Tuning a nanobody against a Frankiaceae metal dependent phosphohydrolase

The surface this nanobody covers on its target, a metal dependent phosphohydrolase from Frankiaceae, is mostly helical, with alanines and valines lying beside charged side chains. All structures and binding changes here are computed predictions, not observations.

Target sequence: MRPEPGIAATESFAAEMHAGQLDKAGEEYIGHPLRVCATVGRTAAAAGVDPVHAQLAALLHDVVEDTPVTLANLAERGYSPQVVATVDALTKRPEEPVRDYLARVAADPAAVVVKHADMADNSDPVRLGRLPAEEADRLTRRYVARRAMLDELVVERAATPPGRHGSG

Starting nanobody: EVQLVESGGGLVQAGGSLRLFCAASGFPFSFFAMAWLRQAPGKRREWVALISPGGTASYADSVKDRFTISRDNAKNTVSLQMNSLKPEDTAIYFCARVLSVPNVLWGQGTQVTVSS

Numbering is sequential along each chain, not by an antibody scheme. Initially, CDR1 lies against target Thr43, Ala46 and Ala47, while CDR2 and the framework follow the target from Arg147 to Thr160. CDR3 touches both regions and target Pro109. Each round modifies the incumbent, meaning the best design so far.

1. The binder bearing V104I is predicted to engage the target less tightly than the starting design does. In CDR3, Val104 rests against target Ala158, whereas the variant has no reliable bound pose. Isoleucine adds just one carbon, so space here may be limited. Valine stays.

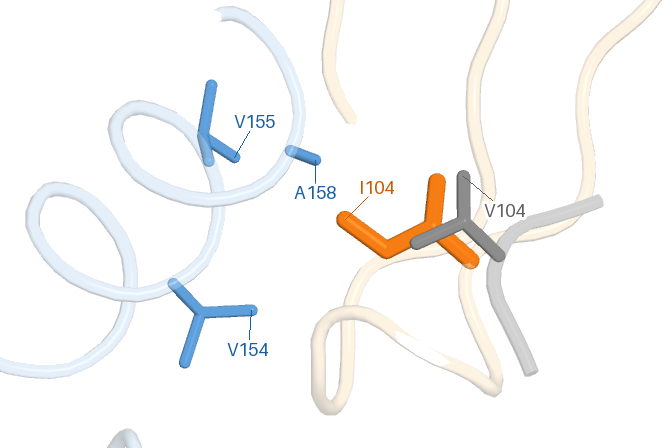
V104I beside target Val154, Val155 and Ala158, with the old side chain gray, the new one orange and target residues blue. Dashes in these pictures mark polar contacts in a single prediction; the text follows the consensus of the predictions, so the two can differ.

2. The predicted effect of F32M + L50R on binding is negative. Phe32 in CDR1 covers target Ala46 and Ala47, and Leu50 in CDR2 meets target Asp151 and Glu152. Arginine looks a natural partner for those acids, but the variant cannot be placed confidently, and neither replacement can be blamed alone. Both are dropped.

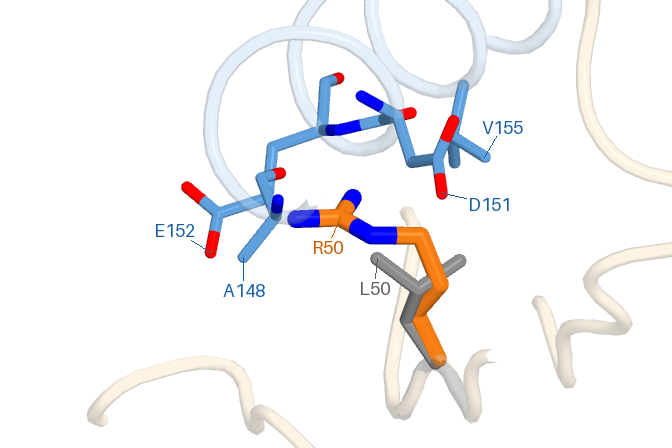
L50R, laid onto the earlier pose, near target Asp151 and Glu152.

3. Swapped into the incumbent, L50S impairs modelled binding. No dependable pose emerges, but serine is probably too short to cover target Asp151 and Glu152 as leucine does. Even charged side chains have carbon atoms to pack against. The binder keeps Leu50.

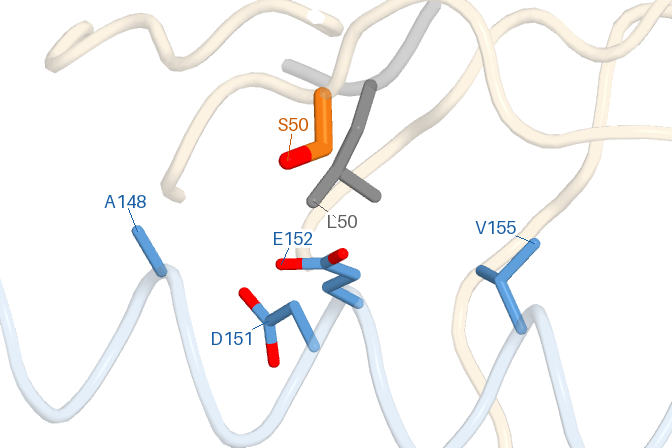
L50S with target Ala148, Asp151, Glu152 and Val155.

4. For predicted binding, F31I + L50W is detrimental. Phe31 in CDR1 touches target Thr43, and isoleucine removes its ring, while tryptophan may crowd target Asp151 and Glu152. With paired replacements and an uncertain pose, the cause stays open. The incumbent stands.

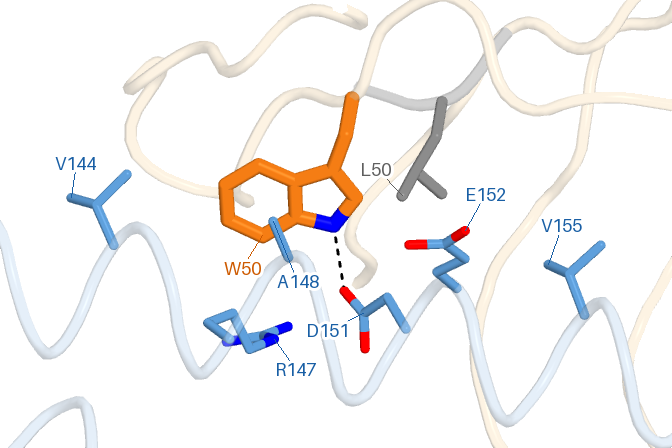
L50W near target Arg147, Asp151, Glu152 and Val155.

5. In the P102V variant, the binder's computed hold on the target is weaker. Pro102 in CDR3 has no consistent target contact and the variant has no trustworthy pose, so contacts do not explain this. A change in loop shape is one possibility. Proline stays.

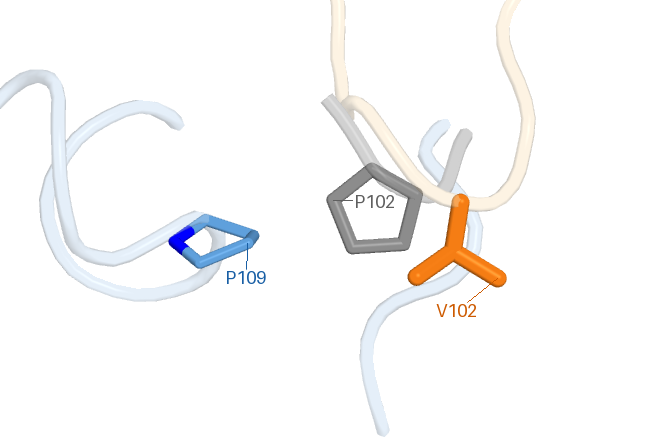
P102V beside target Pro109.

6. The binder is changed by V101L, with essentially no net effect on predicted binding. Val101 in CDR3 leans on target Arg157, whereas leucine meets target Gly48, across the site. One contact seems to compensate for the other, and the incumbent is retained.

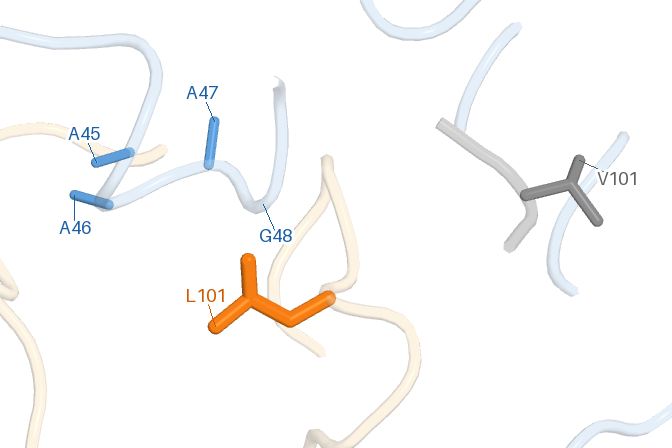
V101L near target Ala47 and Gly48, with the old binder laid onto the new pose.

7. The binder bearing P28A + F31I is expected to engage the target about as tightly as the incumbent does. These CDR1 positions lose their contacts with target Ala46 and Thr43, respectively, which suggests those contacts contribute little. It also hints that tryptophan is the problem in round 4. Neither replacement is kept.

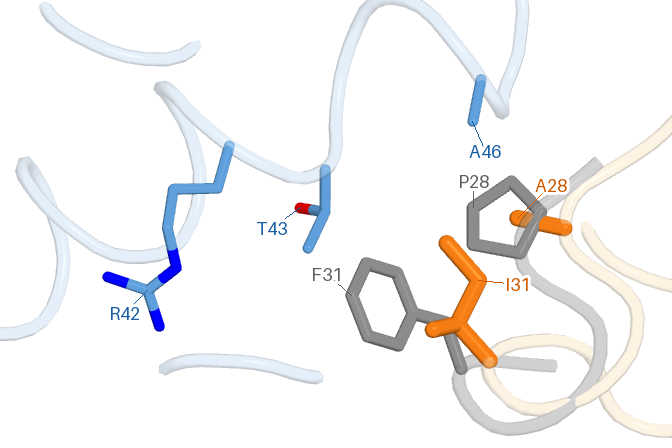
P28A + F31I with target Arg42, Thr43 and Ala46.

8. The modelled effect of L50T + N103K on binding is negative. Threonine shortens the side chain facing target Asp151 and Glu152, and lysine puts a charge where CDR3's Asn103 only grazes target Ala47 and Gly48. Either could hurt, and no convincing pose helps to separate them. The pair is discarded.

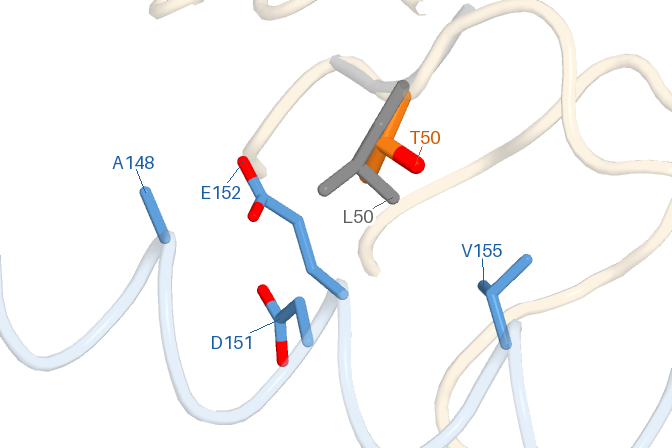
L50T, laid onto the earlier pose, near target Asp151 and Glu152.

9. Swapped into the incumbent, S100T boosts predicted binding. Ser100 in CDR3 touches target Pro109. Threonine keeps that contact, reaches target Val112 and hydrogen bonds to the backbone of target Ala47. Its extra methyl plausibly suits this nonpolar patch without sacrificing the hydroxyl. Elsewhere, binder Val101 gains target Val154, while binder Phe32 loses target Ala46 and Ala47, and binder Leu37 loses target Ala159. S100T is carried forward.

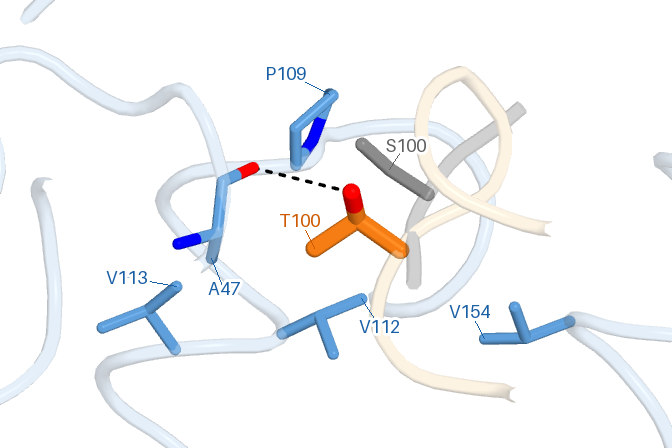
S100T among target Ala47, Pro109, Val112 and Val113.

10. For computed binding, V101L on this new incumbent is strongly detrimental. Binder Val101 now nestles against target Val154, Arg157 and Ala158, and the leucine variant finds no reliable pose. The same replacement is neutral in round 6, so Thr100 may seat the loop in a way that leaves less room to adjust. Valine stays.

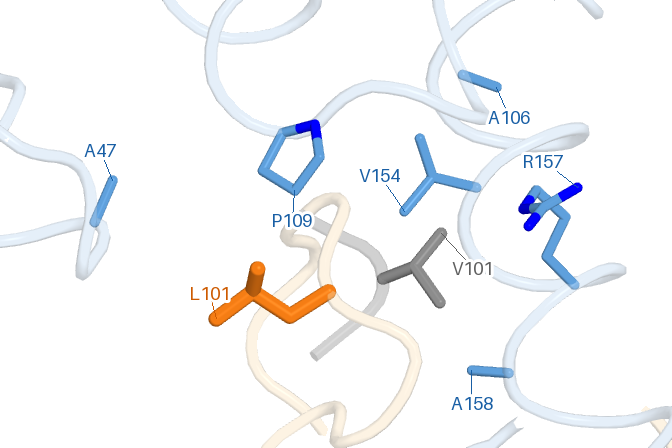
V101L with target Val154, Arg157 and Ala158.

11. In the F32N + A33N variant, the predicted hold on the target is much weaker. In the incumbent's CDR1, Phe32 has no lasting contact and Ala33 merely brushes target Arg147 and Asp151, so lost contacts hardly explain it. The variant's placement is uncertain, and the polar side chains might disturb the nanobody's own packing. Neither is adopted.

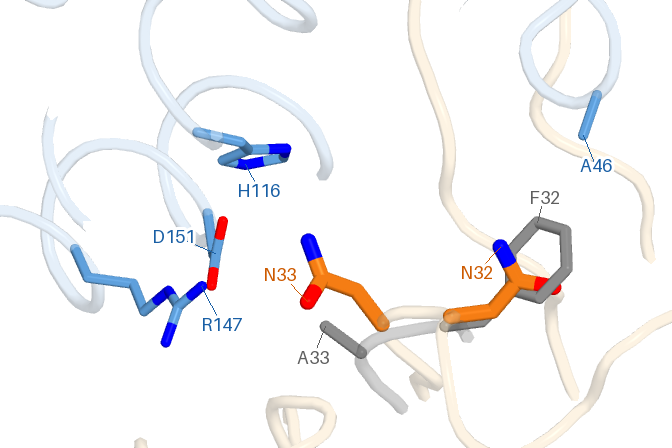
F32N + A33N near target Ala46, His116, Arg147 and Asp151.

12. The binder is changed by V104T, and what follows is enhanced predicted binding. Threonine rests on target Ala158 just as valine does, and binder Ala33 now settles against target Asp151. Alongside round 1, this suggests that valine's size suits the position and some polarity is welcome, though the local contacts do not explain the gain. Thr104 joins the incumbent.

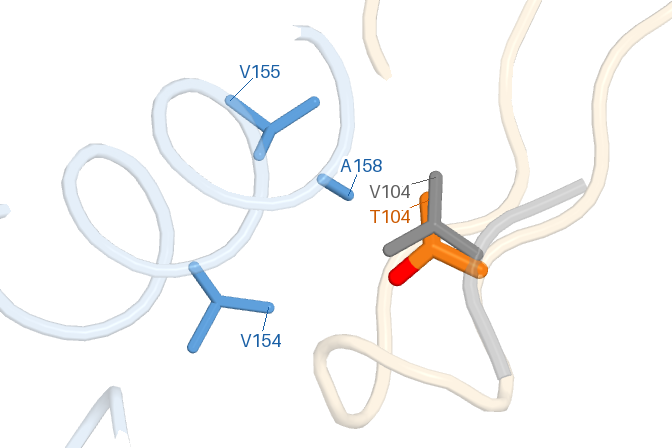
V104T beside target Val154, Val155 and Ala158.

13. The binder bearing L99K + T100Y is predicted to engage the target far less tightly than the incumbent does. In CDR3, Leu99 sits on target Ala47, and Thr100 on target Pro109 and Val112. The variant yields no credible pose. Burying a charge on this nonpolar patch could be costly, as could squeezing in a ring at position 100. Both are dropped.

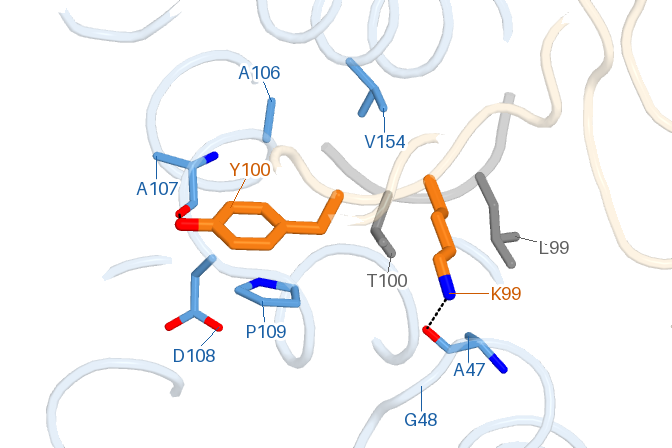
L99K + T100Y near target Ala47, Pro109 and Val154.

14. The computed effect of L99F + P102A on binding is positive. Where binder Leu99 meets only target Ala47, phenylalanine also reaches target Val49, Pro109, Val112 and Val113. Binder Ala102 gives up the contact that proline has by now made with target Pro109, and framework Trp47 picks up target Glu156. A ring filling a hydrophobic hollow is an appealing explanation, but neither replacement is tested alone. Both are carried forward.

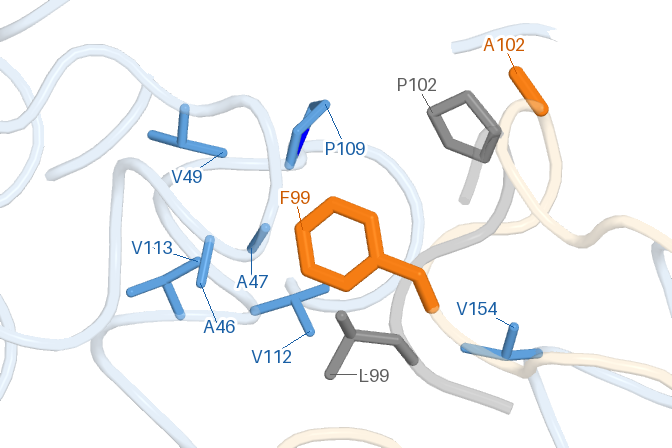
L99F + P102A with target Ala47, Val49, Pro109, Val112 and Val113.

15. Swapped into the incumbent, P28D + S52T boosts modelled binding. Ser52 in CDR2 has no steady partner, whereas threonine lies against target Arg147 and Ala148, perhaps through its added methyl. Binder Asp28 loses proline's contact with target Ala46, which binder Phe99 now touches. Packing against target Glu152 passes from binder Leu50 to Ser58. The pair shares the credit and is kept.

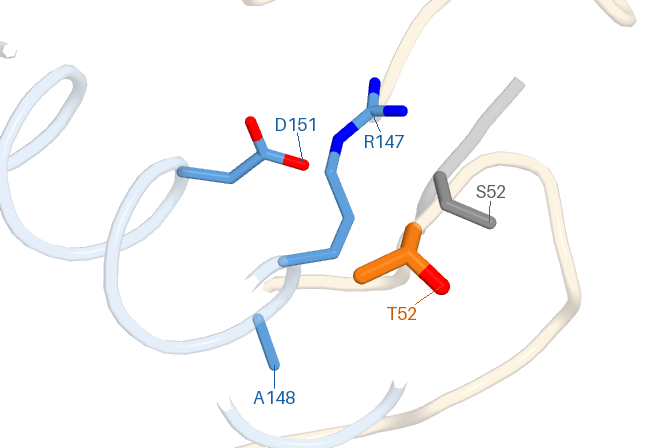
S52T beside target Arg147, Ala148 and Asp151.

16. For predicted binding, G54D + V98I is detrimental. Gly54 in CDR2 has no regular contact, and aspartate only skims target Val144. In CDR3, Ile98 meets target Val154 and Val155 just as valine does. Meanwhile, binder Trp47 and Ser58 lose packing against target Glu152, and binder Phe99 loses target Ala46. Extra bulk at either position may shift the interface. The incumbent stands.

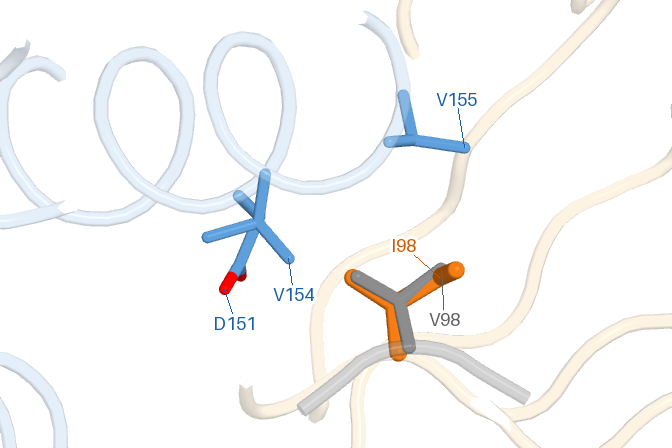
V98I with target Asp151, Val154 and Val155.

The best design overall comes from round 15. It carries P28D + S52T + L99F + S100T + P102A + V104T and is predicted to bind far better than the starting nanobody.

Final sequence: EVQLVESGGGLVQAGGSLRLFCAASGFDFSFFAMAWLRQAPGKRREWVALITPGGTASYADSVKDRFTISRDNAKNTVSLQMNSLKPEDTAIYFCARVFTVANTLWGQGTQVTVSS

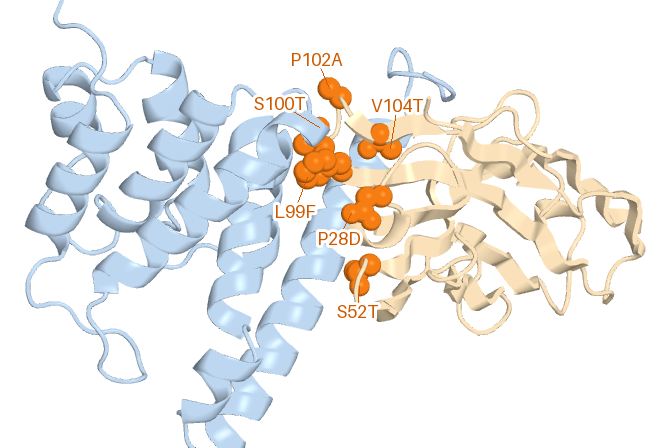
The final complex, with the target pale blue, the binder pale orange and side chains that differ from the start as orange spheres.

The predictions favor a closely fitted, largely nonpolar CDR3. That means an aromatic Phe99 against target Ala46, Ala47, Val113 and His116, with small branched side chains around it: Thr100 on target Pro109 and Val112, and Val98, Val101 and Thr104 along the target helix from Val154 to Ala158. Binder Asn103 adds hydrogen bonds to the backbone of target Ala46 and Ala47.

Outside CDR3, they favor a medium hydrophobe, Leu50, on target Asp151 and Val155, a compact Thr52 on target Arg147 and Ala148, and a Ser58 hydrogen bond to target Glu152. Framework Leu37 and Trp47 cover the same helix, and Trp106 meets the target's tail.

The predictions argue against enlarging binder Val101 or Thr104, or shrinking Leu50 to serine. With less certainty, because these come in pairs, they also disfavor other replacements of Leu50, lysine at 99 or 103, extra bulk at 54, 98 or 100, and asparagines at 32 and 33.